Mutating a minibinder against a DUF177 domain-containing protein

The target is a DUF177 domain-containing protein from Bacteroidota.

Target sequence: MSAPPGCRLSPHKRVKYRLFVSKIPPGESTWAWQVGPELLQAVGATYDIQDLAVQVSIRARREARYLRLHFHLSGWVIVPCDRGLEPIQLPIETHHEQVYSWDDHYLPPEEVEEFFTLGPREDLIDLTQSFYDYIGLAIPFKRVRPTCPDDQCPAHIKAFFPSSE

Starting binder sequence: GAYEVTFDKDNMILIIERGNRRFILRFGRYRKYRNSPYYQLLMRLIERLQEAAEEGDNEKAEELHFLVRKAFRELKAEAQ

In silico complex, binder last:
């Protein structure tokens, strides 16, 4: 089932991590995904994640003026070590919140760092990039094996300025 | 769209906007950690992010925005 060369395939296989606002009931609901390495094919991956297995659950709370999503990500990633190129497996467990609102003047609670304004016709929330970003945020600044000397691994500085050419 | 970056140094509030997305970072409560390497790194990253946004370099601004988020996450973990 492959498309001919030059044919733009629908990316709906890459958008399997999604919510439709119209399908979220008022009040609380829970949504969950098992996220594997197919996530890396769906994004323009800029971090060297070789493999992953992450359970993502979202508690959604729908109110009249806003939708609040609480993310819980738990699992592991495999990343290369800068020095030895041998992969290491890192456990991850992290939480994030997002607020979506149709009201441009709505100010989210202080603890919420990320929010989005939804247009009147927007129904699709594509979670793919959020999952990738949140997984990437859970990876420690150091991605080297424990035997890497601290003073010879400026990687934590280079990781903050990844625009090397 | 273009990145819009506002940093209120008096209240330690960073606002990053692009398109319909707004990221708000409030870290005044972490002033007692100002000697932390992550706090100092966060301050340097914010400066570079402001520069990238002023230059219109969206790719660099996106990378720096991610690093700001990583640095703040580490600072929050240290504070707990």

All structures and binding effects described here are predicted by computation; none has been measured.

K70R, made in the starting binder, is expected to hurt. Lys70, in the binder's second helix, lies against target Leu137 and hydrogen-bonds to the backbone of target Gly136 and Ile139. Arginine keeps the charge and reaches target Phe141 and Phe160, but loses the Gly136 bond. Lysine's compact amino group may fit these backbone carbonyls better than a broad, flat guanidinium. The starting design remains the parent, the best design so far.

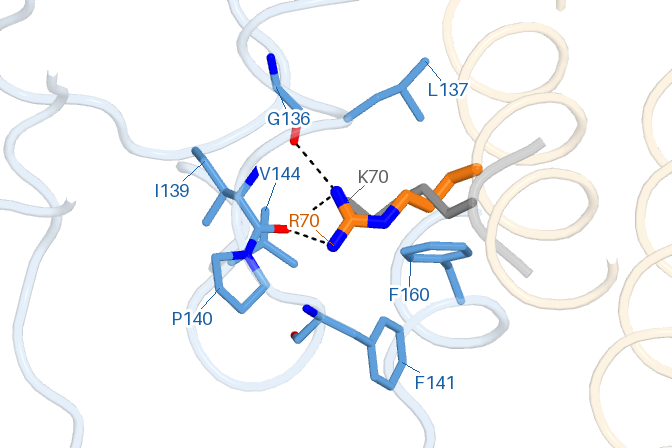
K70R near target Gly136, Leu137, Ile139 and Phe141, with the old side chain gray, the new one orange and target residues blue. In every panel, a dashed line is a polar contact in that particular model; a bond that most other predictions lack is treated as absent in the text.

With E74P and K76V, both in the second helix, predicted affinity is lower. Pro74 still touches target Phe141, but Val76 cannot replace the salt bridge from Lys76 to target Glu113, and the binder shifts on the target. Proline lacks a backbone amide hydrogen and may also disturb the helix. Either mutation could be responsible, and neither is kept.

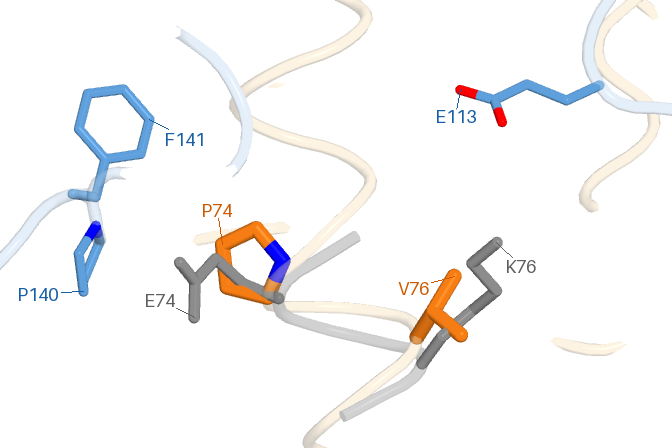
E74P and K76V with target Glu113, Pro140 and Phe141.

The predicted effect of R22I with L25Y is positive. Both lie in the binder's third strand, which pairs with a target strand. Ile22 retains arginine's backbone hydrogen bond and side-chain contact with target Phe115, while Tyr25, like the leucine, only grazes target Glu113. No new contact explains the gain, though isoleucine favors strands and plausibly suits an aromatic neighbor. This mutant becomes the parent.

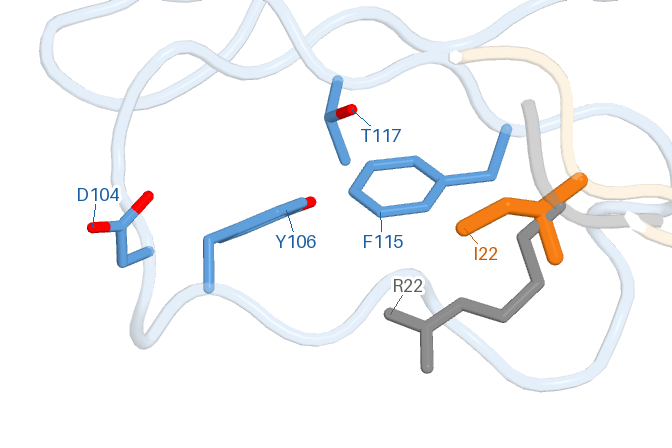
R22I beside target Phe115 and Thr117.

Combining I22R, L41E, R44E and A71V is expected to hurt. Arg22 keeps the backbone bond to target Phe115 but loses the side-chain contact. In the first helix, Leu41 had rested against target Phe141 and Phe161, and Arg44 had brushed the latter; neither glutamate holds a contact. Val71 gains one with target Phe141. Lost nonpolar contact may underlie the decline, but the four effects cannot be separated. The parent stays.

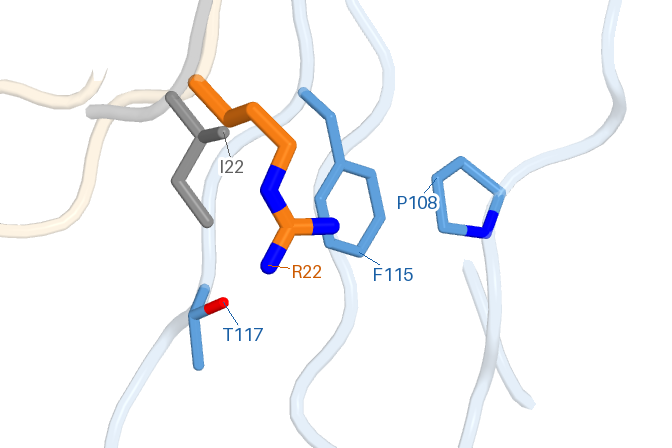
I22R with target Pro108, Phe115 and Thr117.

Y38H leaves predicted affinity about the same. Tyr38, in the first helix, leans on target Phe141, whereas the smaller, more polar histidine has no lasting contact. That aromatic pairing therefore seems to contribute little. The mutation is not carried forward.

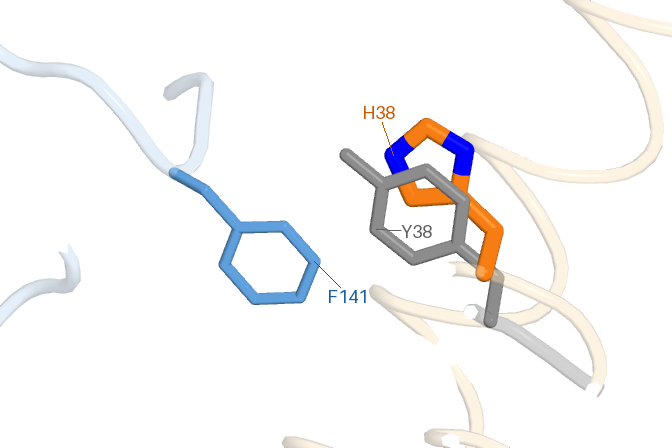
Y38H next to target Phe141.

R69E together with K70R has a strongly negative predicted effect. In the parent, Arg69 forms a salt bridge with target Glu114 and lies against target Leu137, while Lys70 bonds to the backbone of target Gly136, Leu137 and Ile139. The mutant cannot be placed reliably on the target, so its contacts are unknown. K70R was already unfavorable alone, and a glutamate facing target Glu114 may add repulsion. Both are dropped.

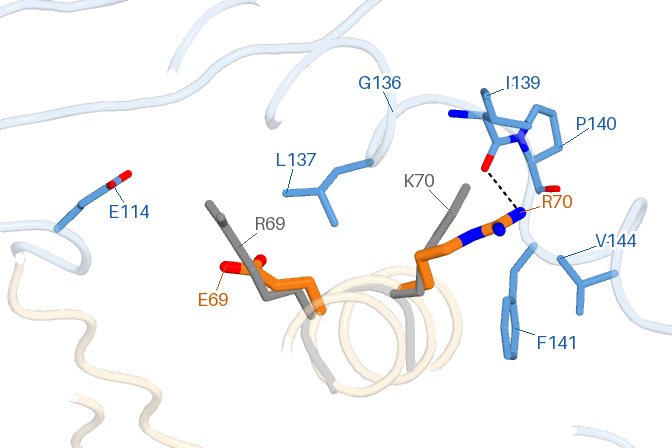
R69E and K70R with target Glu114, Gly136, Leu137 and Ile139.

For N20Q, L41K, K70H and R73M, predicted affinity is much lower. Gln20, in a binder loop, still bonds to target Thr117, but Lys41 gives up leucine's aromatic contacts and merely skims target Phe160. His70 touches target Leu137, Pro140 and Phe160 without any of lysine's hydrogen bonds. Met73 meets target His96 and Leu137 but loses arginine's bonds to target Thr94 and the Leu137 backbone. Stripping hydrogen-bond donors from the second helix is a plausible cause, and the parent is retained.

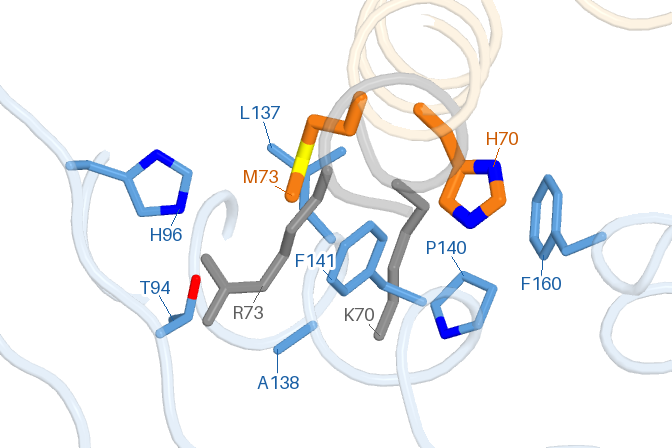
K70H and R73M among target Thr94, His96, Leu137, Pro140 and Phe160.

I24V with E74R is expected to hurt badly. Ile24 makes a backbone hydrogen bond with target Glu113 as part of the strand pairing; Val24 loses it and only brushes target Val112 and Glu113. Arg74 touches target Phe141, as the glutamate did. Valine has the same backbone groups as isoleucine, so the lost bond suggests a displaced strand, although the charge reversal at 74 could also matter. Neither is adopted.

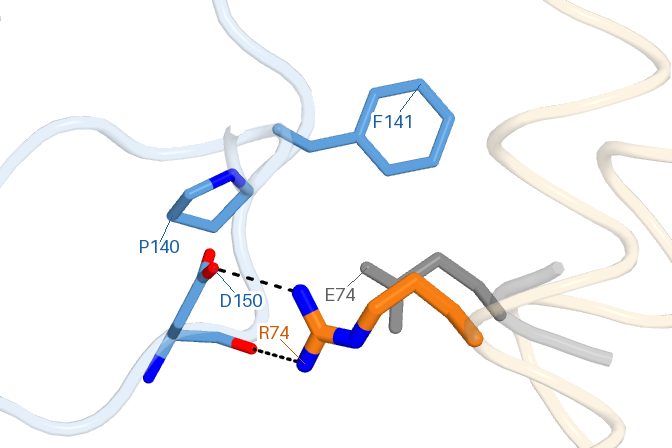
E74R near target Pro140, Phe141 and Asp150.

R44S, L45A, R48E and F72L are together predicted to be roughly neutral. Of the three first-helix residues, only Arg44 reached the target, lightly at Phe161, and none of the replacements makes a steady contact. Leu72 grazes target Glu113 just as phenylalanine did. These positions appear peripheral, and the parent is unchanged.

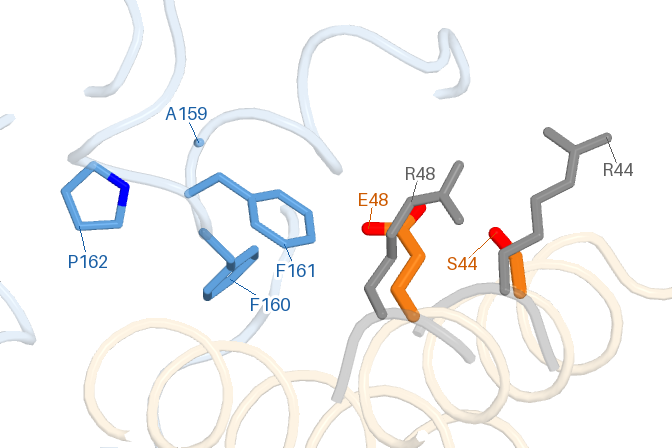
R44S and R48E with target Phe160, Phe161 and Pro162.

The predicted effect of L64R with K70Q is strongly negative. Binder position 64 has no steady target contact with either side chain. Gln70 still touches target Phe141 but loses the Leu137 contact and all of lysine's backbone bonds. Binder Arg73 picks up a bond to target Ile139, evidently without compensating. The result again points to Lys70, though Arg64 might also unsettle the binder's fold. The mutant is set aside.

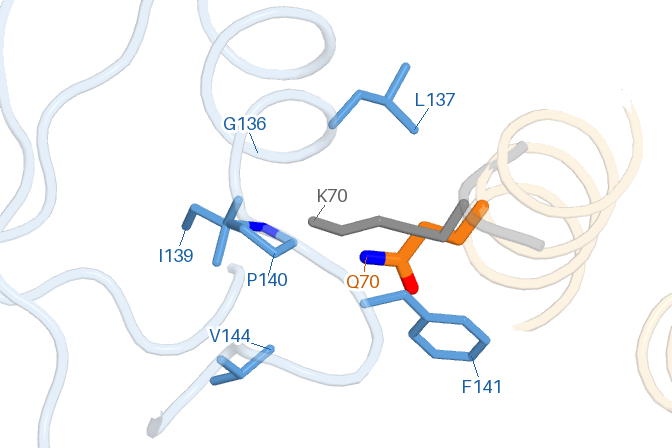
K70Q with target Gly136, Leu137, Ile139 and Phe141.

With R18H, R48E, E62A and H65A, predicted affinity is higher. None of the new side chains contacts the target steadily, and of the old ones only Glu62 brushed it, at Gln129. The differences appear elsewhere: binder Arg21 gains a salt bridge to target Asp133, Tyr25 settles against target Glu113, and Leu67 meets target Phe141, which Tyr38 leaves. The benefit seems indirect, perhaps helped by alanine's preference for helices, and cannot be assigned to one mutation. All four pass into the new parent.

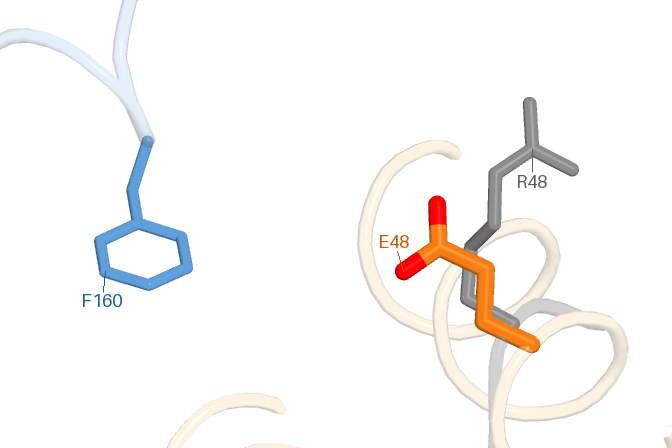
R48E shown with target Phe160.

F23L, in the third strand, is expected to help. Leucine lies against target Glu114, as phenylalanine did, and binder Arg21 now touches that glutamate too. A smaller nonpolar side chain may let the strand and its neighbors settle more closely. This mutant takes over as the parent.

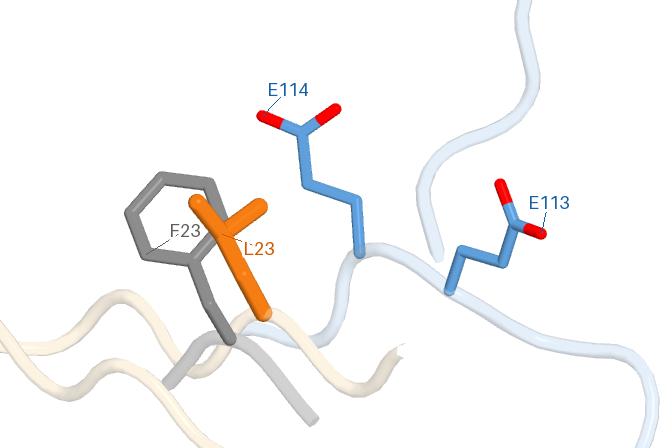
F23L beside target Glu113 and Glu114.

L23R with A71F gives a much lower predicted affinity. Arg23 forms salt bridges with target Glu114 and Asp133, and Phe71 turns alanine's faint contact with target Phe141 into a full one. However, binder Arg21 loses its bridge to target Asp133, Tyr25 leaves target Glu113, and Arg73 loses its bond to target Leu137. A further arginine may compete with Arg21 and Arg69, which already engage these acids, or the new ring may crowd the interface. New contacts need not mean a better design, and the parent stands.

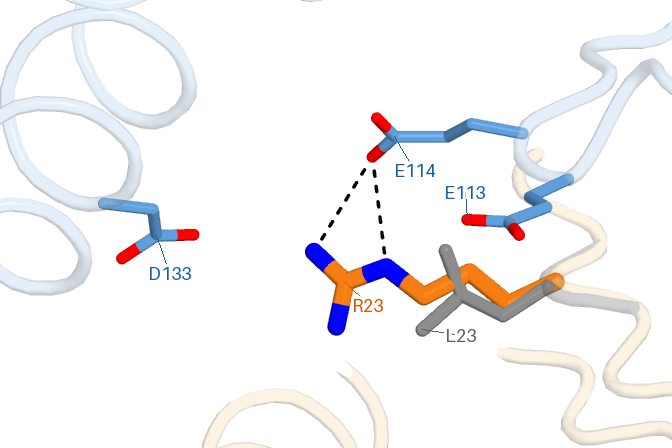
L23R with target Glu113, Glu114 and Asp133.

Y38T with R69T makes little predicted difference. Thr38 gives up the contact with target Phe141. Thr69 still touches target Leu137 but loses arginine's salt bridges to target Glu114 and Asp133, while binder Arg21 switches its bridge from Asp133 to Glu114. A positive charge at 69 thus seems dispensable here, which suggests that the earlier Glu69 mutant suffered from its added negative charge, from K70R, or from both. The pair is not kept.

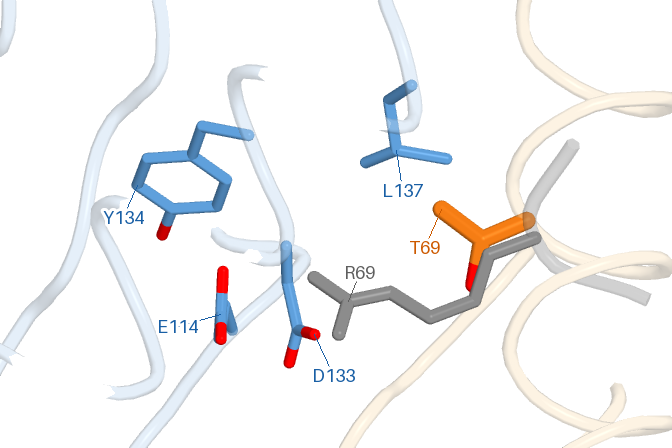
R69T among target Glu114, Asp133, Tyr134 and Leu137.

The combined predicted effect of I22Y, Y38F, L41P and A71L is about neutral. Tyr22 preserves both the backbone bond and the side-chain contact with target Phe115. Phe38 and Pro41 lose touch with target Phe141 and Phe160, respectively, while Leu71 gains contact with Phe141. Gains and losses may cancel, but the first helix's contacts look expendable, and extra bulk at 71 is not always harmful. The parent carries on.

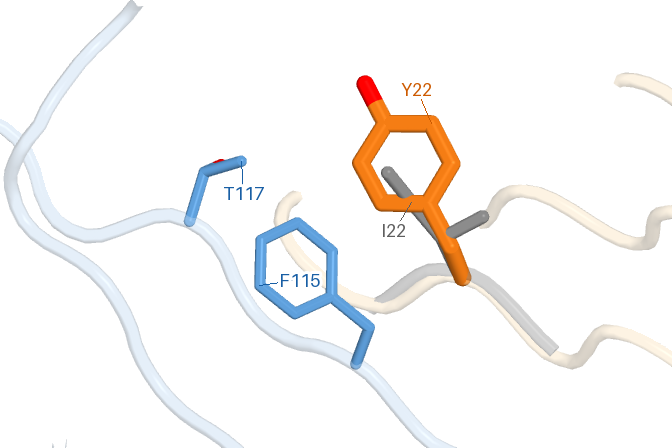
I22Y next to target Phe115 and Thr117.

E74A is expected neither to help nor to hurt. Alanine touches target Phe141 as glutamate did, so the carboxylate appears unnecessary. Binder Arg73 loses its bond to the target Leu137 backbone at no evident cost. The parent keeps Glu74.

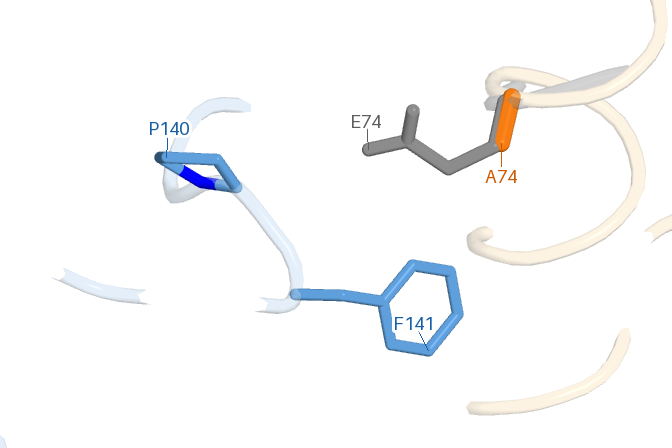
E74A with target Pro140 and Phe141.

For F66Y with K76P, the predicted effect is negative. Phe66, in the second helix, nestles against target Tyr47, Gly136 and Leu137. Tyrosine adds a hydrogen bond to the Gly136 backbone but loses Tyr47, and Pro76 removes the salt bridge to target Glu113. Both mutants lacking Lys76 fare worse, hinting that this bridge matters, but each also puts a proline into the helix. Neither mutation is retained.

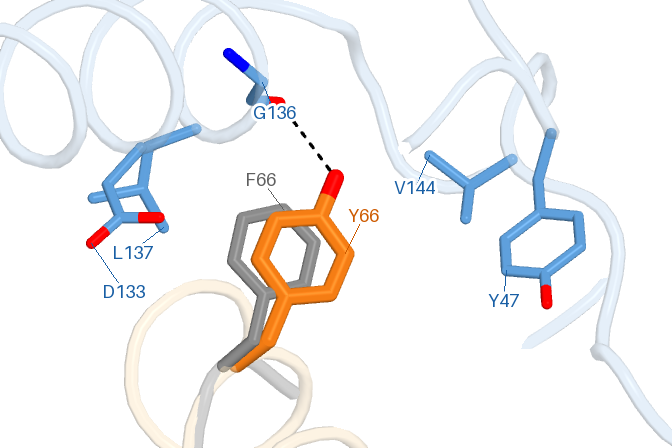
F66Y among target Tyr47, Gly136 and Leu137.

Y25F leaves predicted affinity essentially unchanged. Without the hydroxyl, this third-strand residue no longer holds its contact with target Glu113, so that contact appears to be worth little. Tyr25 stays.

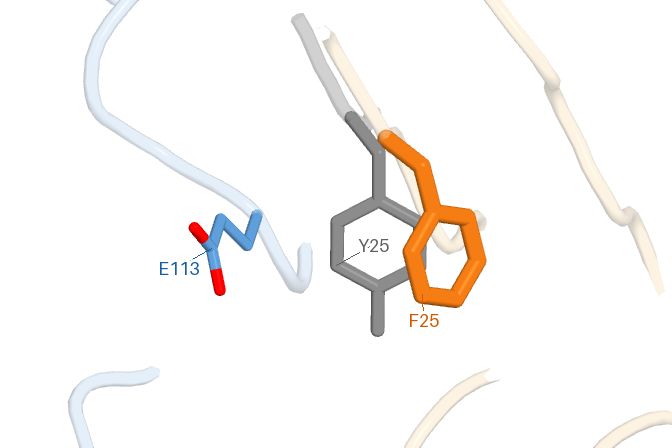
Y25F beside target Glu113.

The best design overall is the parent established by F23L, carrying R18H, R22I, F23L, L25Y, R48E, E62A and H65A. Its predicted affinity is much higher than that of the starting binder, and its interface is modelled with confidence.

Final binder sequence: GAYEVTFDKDNMILIIEHGNRILIYRFGRYRKYRNSPYYQLLMRLIEELQEAAEEGDNEKAAELAFLVRKAFRELKAEAQ

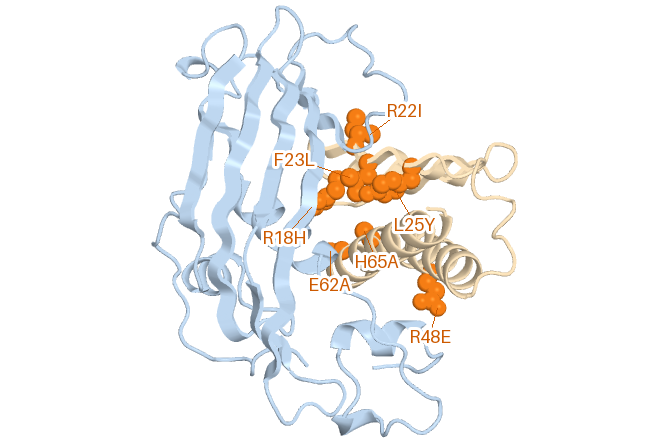
The final complex, with the target pale blue, the binder pale orange and side chains that differ from the start as orange spheres.

The predictions favor a binder that grips this target in two ways. The first is strand pairing, in which binder Asn20, Ile22 and Ile24 bond to the backbone of target Thr117, Phe115 and Glu113. Here they favor isoleucine or perhaps tyrosine at 22, leucine over phenylalanine at 23, and keeping Ile24. Binder Arg21 and Arg26 add salt bridges to target Asp133 and Glu110, though neither was varied.

The second is a helix laid across target Gly136 to Phe141. Lys70 has the strongest support, since its amino group bonds to exposed target backbone and every mutant replacing it has lower predicted affinity. With less certainty, the predictions favor a nonpolar ring at 66, arginine at 73 for target Thr94, and lysine at 76 for target Glu113. Binder positions 25 and 38 tolerate the similar side chains tried, 69 accepts threonine, and 74 accepts alanine.

The changes to avoid are replacing Lys70, even with arginine, and loosening the strand pairing. Glutamate at 69, arginine at 23 or 74, a charge at 41 and proline in the second helix also look unfavorable, although each appears only alongside other mutations.